# Editing an antibody Fv against a BrnT family toxin

The target is a BrnT family toxin from Jiella: MTFDWDEGKRRWLIDDRKIDFEDMKALFDGRPRLSYSYPRDGEDRTVSLGEINGRLFAVVWMWRGTTLWMITARRAWKREERHYLDMVERH

The starting design, numbered sequentially along VH and along VL, is: VH: EVQLVESGPALVKPTQTLTLTCSFSGFSLSTSTLDVSWIRQPPGKALEWLALIAVRGGNIYITYSSSLKTRLTISKDTSKSQVVLTMTNMDPVDTATYYCARLRFYLDLDAPGFDLWGRGTLVTVSS VL: QPVLTQPPSASGTPGQRVTISCSGSSSDFGRLIVSWYQQVPGTAPKLLIYGNNNRPSGVPDRFSGSKSATSASLAISGLQSEDEADYYCAASDGRDPDTTVFGGGTKLTVL

The two are predicted to dock like this:
Amino acid sequence: MTFDWDEGKRRWLIDDRKIDFEDMKALFDGRPRLSYSYPRDGEDRTVSLGEINGRLFAVVWMWRGTTLWMITARRAWKREERHYLDMVERH
Amino acid sequence: EVQLVESGPALVKPTQTLTLTCSFSGFSLSTSTLDVSWIRQPPGKALEWLALIAVRGGNIYITYSSSLKTRLTISKDTSKSQVVLTMTNMDPVDTATYYCARLRFYLDLDAPGFDLWGRGTLVTVSS
Amino acid sequence: QPVLTQPPSASGTPGQRVTISCSGSSSDFGRLIVSWYQQVPGTAPKLLIYGNNNRPSGVPDRFSGSKSATSASLAISGLQSEDEADYYCAASDGRDPDTTVFGGGTKLTVL
């Protein structure tokens, strides 16, 4: 799987949120992942939730051809965390 | 273009239950981007947030003001394009203009903001 | 749930720069995400600033926001008579954005 992003956005996330897109690739390595669509003005984006080093993260992304283009990353919201834990507990 | 309009009674007696409807119309609304809150404002006083309802992928997410949650119920009827707020045991201190507002998340900052408001409806609670 | 404190009033003359502060009662203020609203009397509030310091489309660039670990500010440069309104800060937790708290509001008078 090929990943890409805006380097300026990556730098901002490292500086402002202490989150690196490079580290977020791990959400797509086959670990438990919960995804949902987030429509925005006629363009859908995917939000994917997964655990990295004991913390739950969310990556917002879209396809650019065969490349997974990462738009932003953050810690999961409380309600996202609840849904993720419900999913993991049922399996 | 999305529009929000509040409707409900202008006068309610103490102890009665208030039911308010927020009707929304316009271009087809995405269920994952339509988060609706109720916010009230007593005459001459500050805004007070009451509740949020969000619908994403058919799932409903609801949050209430902690101080009022035992009195509040919010629901959404997507077939009628309506959000309904019910508030029990009304008291004269609940006299306020009641607004519904859309909560929008700006994805590149993940920042919430109420970017669209109804014109408000005044509810008076008196004996 | 934090309590947001604003001065009850502020004033300035046309052309002046005025600031309106918003401070929290909690040591966690730095984690909060602040937005600002303008309410002209008799009308619904209007979003001025989201994400601490960003303007939505259609808001003039003379409105600006800033935030520190302990407070937030709305600045209005080149003050105009139509800026006379009530101004509210609002905050959400960055990890629990489903709740919002409003400040007490500031009445801005343009002299």

All structures and binding outcomes here are computed predictions, not measurements.

## VH D108N

What happens when this CDR-H3 aspartate becomes a neutral asparagine?

Predicted affinity decreases. VH D108 has a backbone hydrogen bond with target K9, whereas the variant cannot be placed reliably on the target, so its contacts offer no explanation. The starting design stays.

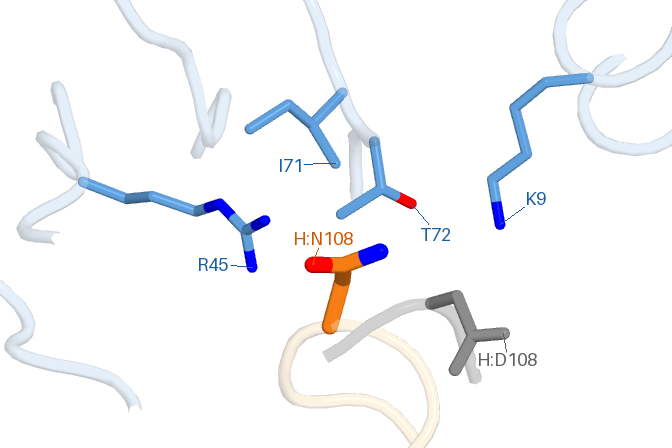
VH D108N is overlaid on the earlier design's pose, with the old side chain gray, the new one orange and target K9, R45, I71 and T72 blue. Here and below, any dashes link polar atoms that lie close in one sampled model; some don't hold up in repeat predictions, and the text doesn't count them.

## VH R104H

How does histidine fare in place of this CDR-H3 arginine?

It lowers predicted affinity and is dropped. VH R104 lies near the positive target R40 but forms a salt bridge with target D41. Histidine, shorter and mostly neutral, would probably lose that bridge, though the variant's placement is too uncertain to tell.

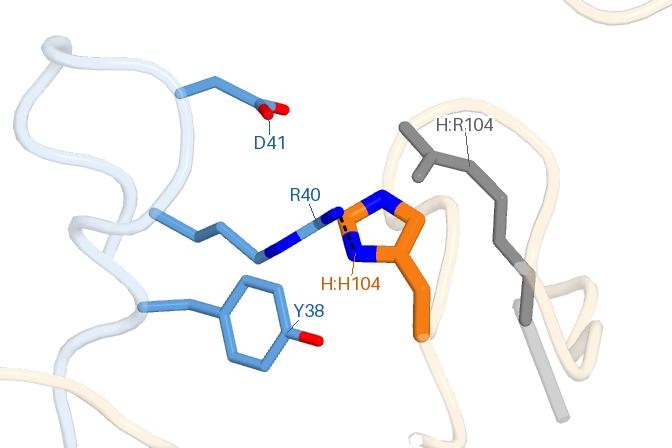
VH R104H is shown with target Y38, R40 and D41.

## VL R95S

What follows from shortening this CDR-L3 arginine to serine?

Predicted affinity falls, and arginine stays. Despite their shared charge, VL R95 rests against target R75, and its backbone hydrogen-bonds to that of target K78. No dependable binding arrangement emerges with serine, suggesting that arginine contributes more than any repulsion costs.

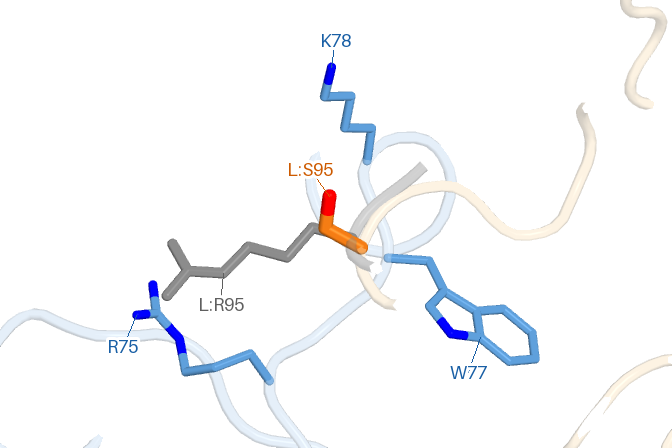
VL R95S is shown with target R75, W77 and K78.

## VL G94E

Does it matter if the neighboring CDR-L3 glycine becomes glutamate?

Yes, predicted affinity increases, making this the best design so far. Both residues only graze target W77, so direct contacts do not explain the gain. Glutamate might restrain the loop or complement the positive charge in this part of the target. The edit is carried forward.

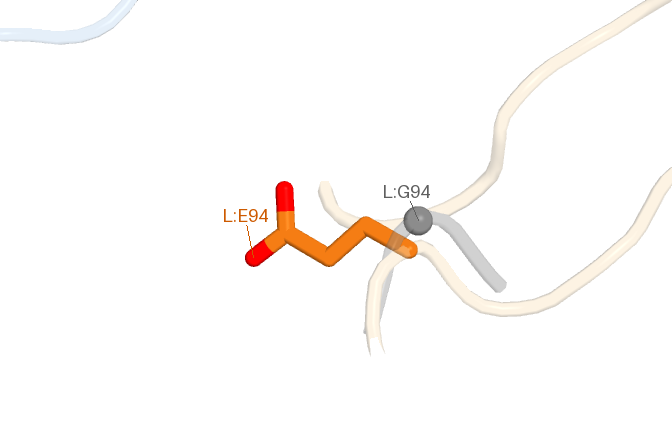
VL G94E is shown with no target residue near enough to draw.

## VL R95T

With VL E94 in place, what does threonine do at VL 95?

Predicted affinity decreases, so the edit is discarded. VL R95 now forms a salt bridge with target E81, hydrogen-bonds to the backbone of target A76 and lies against target K78. Threonine keeps only the backbone pairing with K78, presumably lacking the reach and charge for the rest.

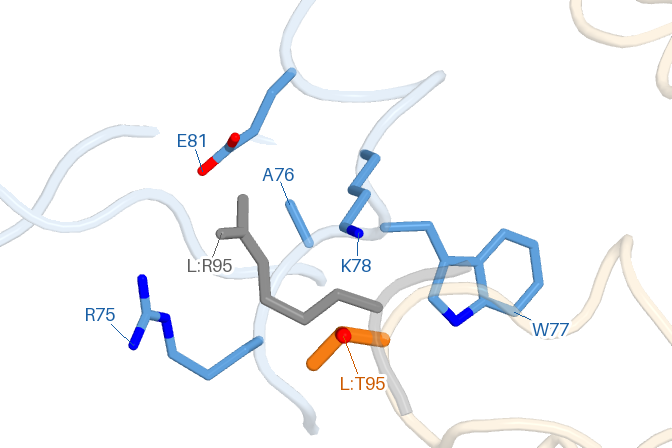
VL R95T is shown with target R75, A76, W77, K78 and E81.

## VH L107Y

How does an aromatic ring compare with leucine at this CDR-H3 position?

Tyrosine brings a decrease in predicted affinity. VH L107 sits against target R45 and I71, while tyrosine gives these up for target Y38. The rigid, bulky ring may fit this surface less well than an aliphatic chain. Leucine stays.

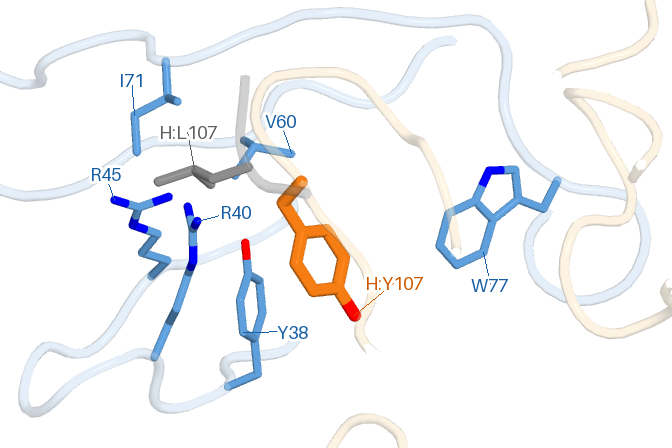
VH L107Y is shown with target Y38, R40, R45, V60, I71 and W77.

## VH F105L

What if a CDR-H3 phenylalanine becomes leucine?

Predicted affinity is about unchanged. Both side chains contact target W77, and leucine adds a backbone hydrogen bond with target R40 to no clear benefit. An aromatic ring appears unnecessary, but the best design so far keeps VH F105.

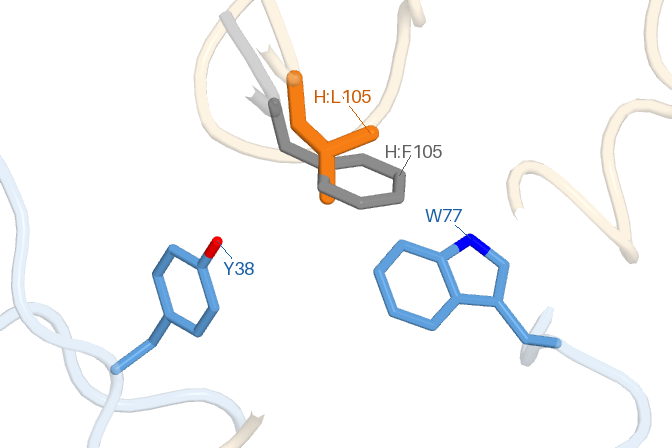
VH F105L is shown with target Y38 and W77.

## VH F105H

And what does histidine do at the same position?

This step reduces predicted affinity and is not kept. VH F105 lies snugly against target W77, which histidine hardly reaches. VH L107 gains contact with W77 and VH D108 gains a salt bridge with target R40, but these do not compensate. A more hydrophobic side chain seems to suit the tryptophan better.

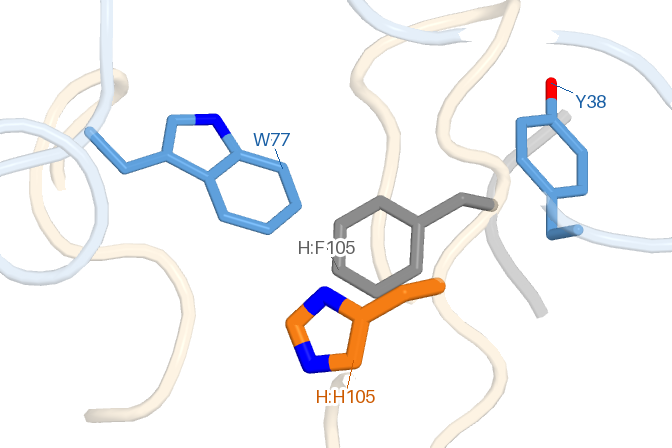
VH F105H is shown with target Y38 and W77.

## VL R95S beside VL E94

How does serine fare at VL 95 now that its neighbor is glutamate?

Again predicted affinity decreases, and arginine stays. Like threonine, serine preserves the backbone pairing with target K78 but loses the packing there, the hydrogen bond to target A76 and the salt bridge with target E81. Both results point to the value of arginine's long, charged side chain.

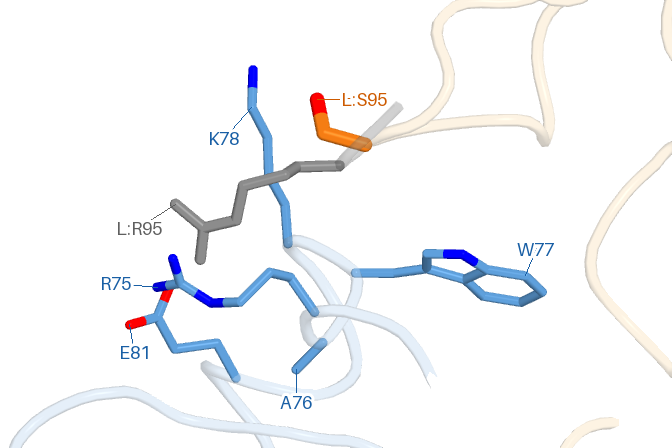
VL R95S is shown with target R75, A76, W77, K78 and E81.

## VH D108H

What is the effect of replacing this CDR-H3 aspartate with histidine?

Predicted affinity drops sharply, and the edit is discarded. Aspartate has its backbone hydrogen bond with target K9, while the histidine variant has no trustworthy position on the target. The ring may be hard to accommodate, but the cause remains unresolved.

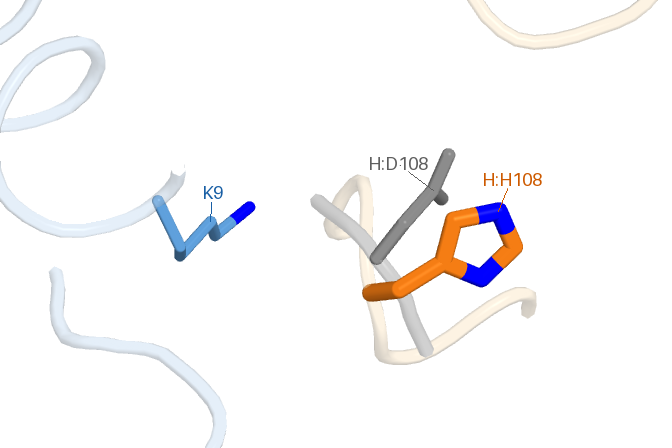
VH D108H is shown with target K9.

## VH L107M

What does methionine do in place of leucine at VH 107?

It leaves predicted affinity roughly level. Leucine's contacts with target R45 and I71 give way to contacts with target Y38 and V60. A flexible hydrophobic chain apparently finds comparable packing where tyrosine does not. Leucine is retained.

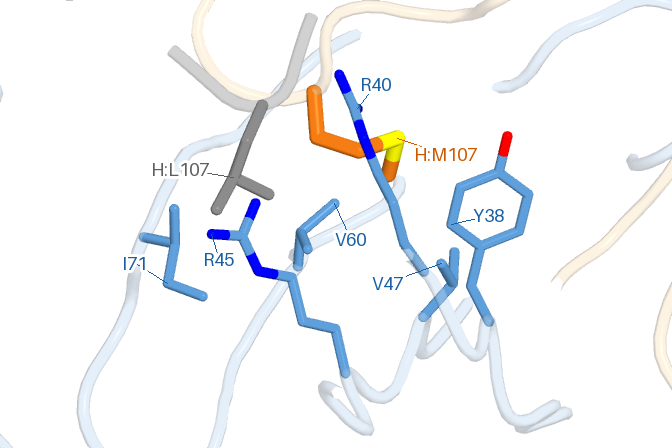
VH L107M is shown with target Y38, R40, R45, V47, V60 and I71.

## VH R56L

What happens when this CDR-H2 arginine becomes leucine?

Predicted affinity increases greatly. VH R56 touches target Y36 and R79, bringing positive charges together. Leucine keeps those contacts and also nestles against E80 and H83 in the target helix. The binder shifts: VH D35 gains a salt bridge with target R79, VH A54 meets the same arginine, and VH Y61 reaches target R82.

Removing repulsion while keeping a nonpolar surface probably lets the binder settle against the helix. The best design so far now carries VL G94E and VH R56L.

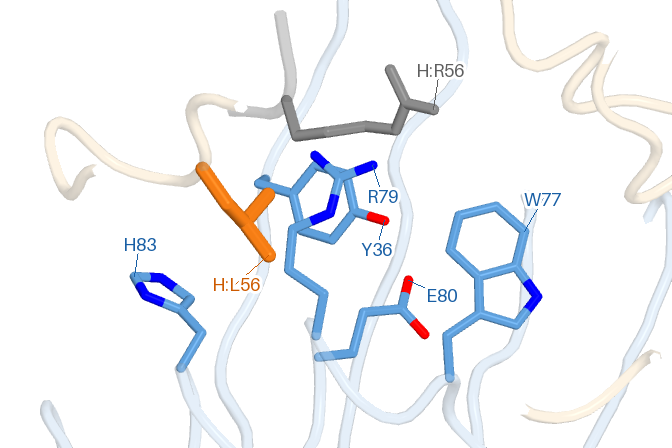
VH R56L is shown with target Y36, W77, R79, E80 and H83.

## VH Y61N

How does the design respond to asparagine in place of this CDR-H2 tyrosine?

The result is a large decrease in predicted affinity. VH Y61 lies across target R79, R82 and H83 and hydrogen-bonds to target H83 and D86. Asparagine manages only contact with R79 and a hydrogen bond to R82, probably because it is too small to span the helix surface.

Elsewhere, VH N59 and L109 gain contacts, but VH A54 leaves target R79, and the salt bridges from VH D108 to target R45 and VH D110 to target R17 disappear. Tyrosine stays.

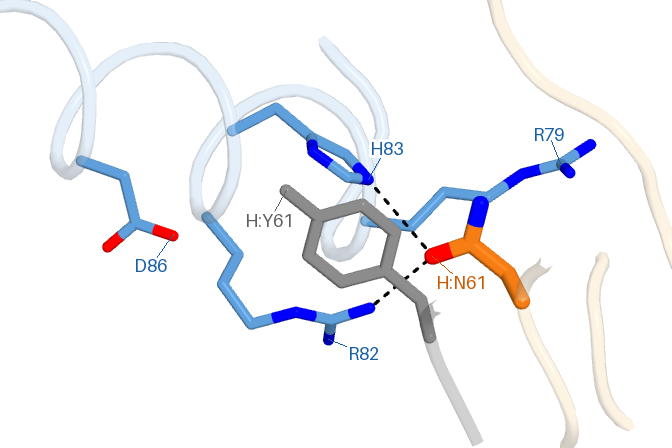
VH Y61N is shown with target R79, R82, H83 and D86.

## VH D108E

Does lengthening the acidic side chain at VH 108 make a difference?

Predicted affinity hardly moves. In the best design so far, VH D108 forms a salt bridge with target R45 and touches target I71. Glutamate preserves both and adds a backbone hydrogen bond with target K9. The extra length seems tolerated, but aspartate is kept.

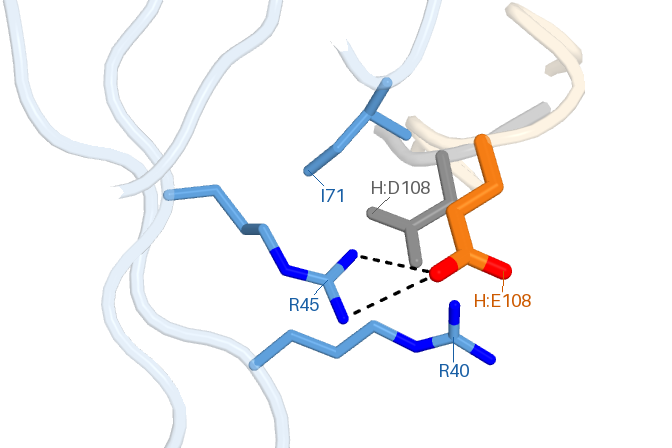
VH D108E is shown with target R40, R45 and I71.

## VH N59K

What comes of swapping this CDR-H2 asparagine for lysine?

There is no clear change in predicted affinity, and asparagine stays. VH N59 only skims target H83, M87 and R90, whereas lysine reaches target D86 and forms a salt bridge. The cost of shedding water and immobilizing a flexible side chain may cancel that attraction.

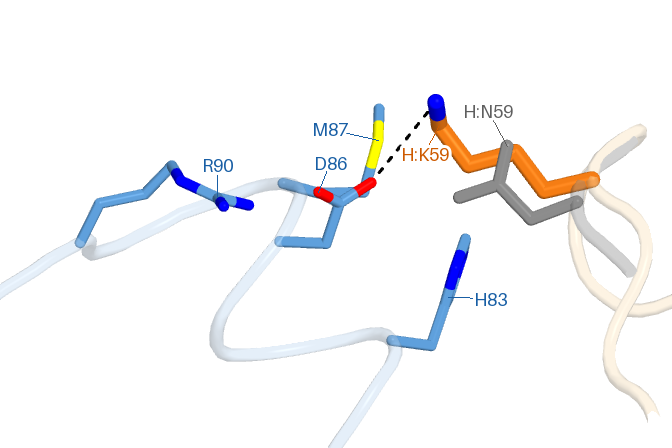
VH N59K is shown with target H83, D86, M87 and R90.

## VH D108P

How does proline, rigid and uncharged, fare at VH 108?

Predicted affinity holds about steady, and the edit is not adopted. The salt bridge with target R45 and contact with target I71 give way to backbone hydrogen bonds with target K9 and T72. VH L107 moves from target Y38 to I71, VH L109 engages target W12 and R17, and VH D110 loses its bridge to target R17 and hydrogen bond to target T72. These exchanges appear to balance, so negative charge at VH 108 seems dispensable in this design.

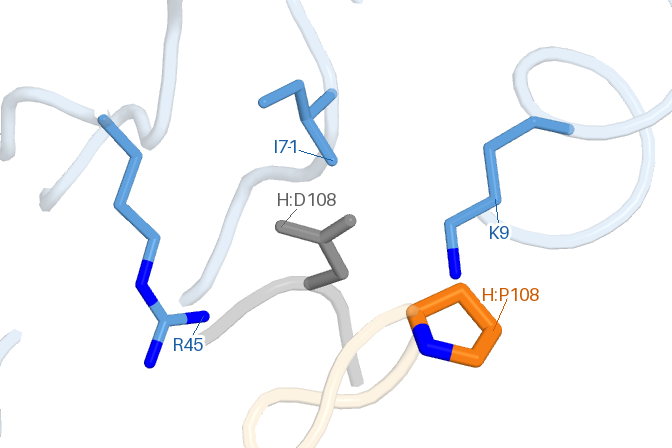
VH D108P is shown with target K9, R45 and I71.

## VH D35E

What if this CDR-H1 aspartate grows into glutamate?

Predicted affinity remains similar. VH D35 forms a salt bridge with target R79, while glutamate merely brushes target Y38 and R79. That bridge may therefore contribute little by itself. Aspartate is retained.

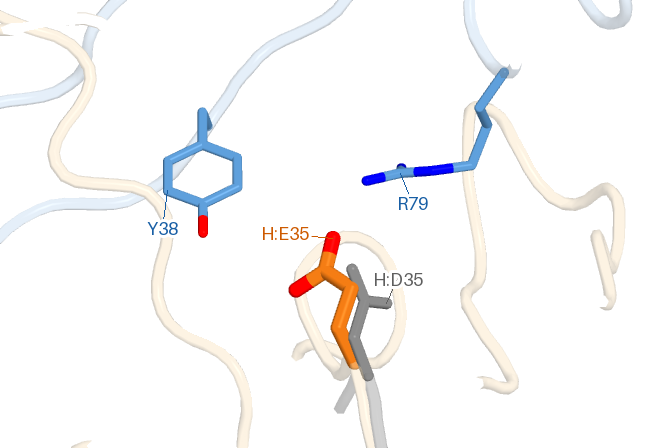
VH D35E is shown with target Y38 and R79.

## VH F105L with VH L56 present

What does leucine do at VH 105 in the design carrying VH R56L?

This time predicted affinity increases, and the edit is kept. Phenylalanine contacts target W77 and R79, whereas leucine fits against target Y38 and W77 and makes a backbone hydrogen bond with Y38. Target W77 also gains packing from VH L107 and a backbone hydrogen bond with VL E94, although VH A54 loses contact with target R79. Since the same edit is neutral at an earlier step, its benefit probably depends on the shift accompanying VH R56L.

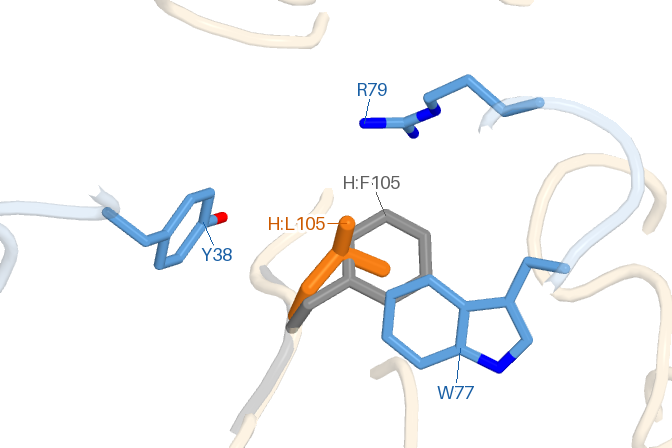
VH F105L is shown with target Y38, W77 and R79.

## VL G94E, VH R56L and VH F105L together

The best design overall combines these edits, with predicted affinity far above the start and a confidently modelled interface: VH: EVQLVESGPALVKPTQTLTLTCSFSGFSLSTSTLDVSWIRQPPGKALEWLALIAVLGGNIYITYSSSLKTRLTISKDTSKSQVVLTMTNMDPVDTATYYCARLRLYLDLDAPGFDLWGRGTLVTVSS VL: QPVLTQPPSASGTPGQRVTISCSGSSSDFGRLIVSWYQQVPGTAPKLLIYGNNNRPSGVPDRFSGSKSATSASLAISGLQSEDEADYYCAASDERDPDTTVFGGGTKLTVL

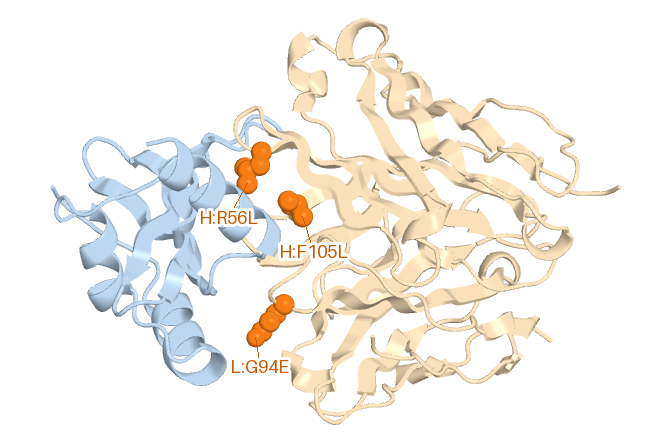
The final complex shows the target in pale blue and the binder in pale orange, with the side chains changed by VL G94E, VH R56L and VH F105L as orange spheres.

## What this target wants from a binder

Along the target helix from R79 to D86, the predictions favor nonpolar leucine at VH 56 and tyrosine at VH 61, which both packs and hydrogen-bonds. Around target Y38 and W77 they favor aliphatic side chains: leucine at VH 105 once VH L56 is present, and leucine or methionine at VH 107.

Charge preferences are local. Arginine is favored at VH 104 and VL 95, where it pairs with target D41 and E81 respectively, and glutamate is preferred to glycine at VL 94. VH D110 forms salt bridges with target R17 and R74, and VL D98 with target R79, though neither is tested by an edit. VH D108 pairs with target R45, yet glutamate and proline do about as well in the design carrying VH L56.

The predictions argue against arginine at VH 56, asparagine at VH 61, histidine at VH 104 or 105, tyrosine at VH 107 and short polar residues at VL 95. Asparagine and especially histidine are also disfavored at VH 108, although both are tried only before the binder shifts.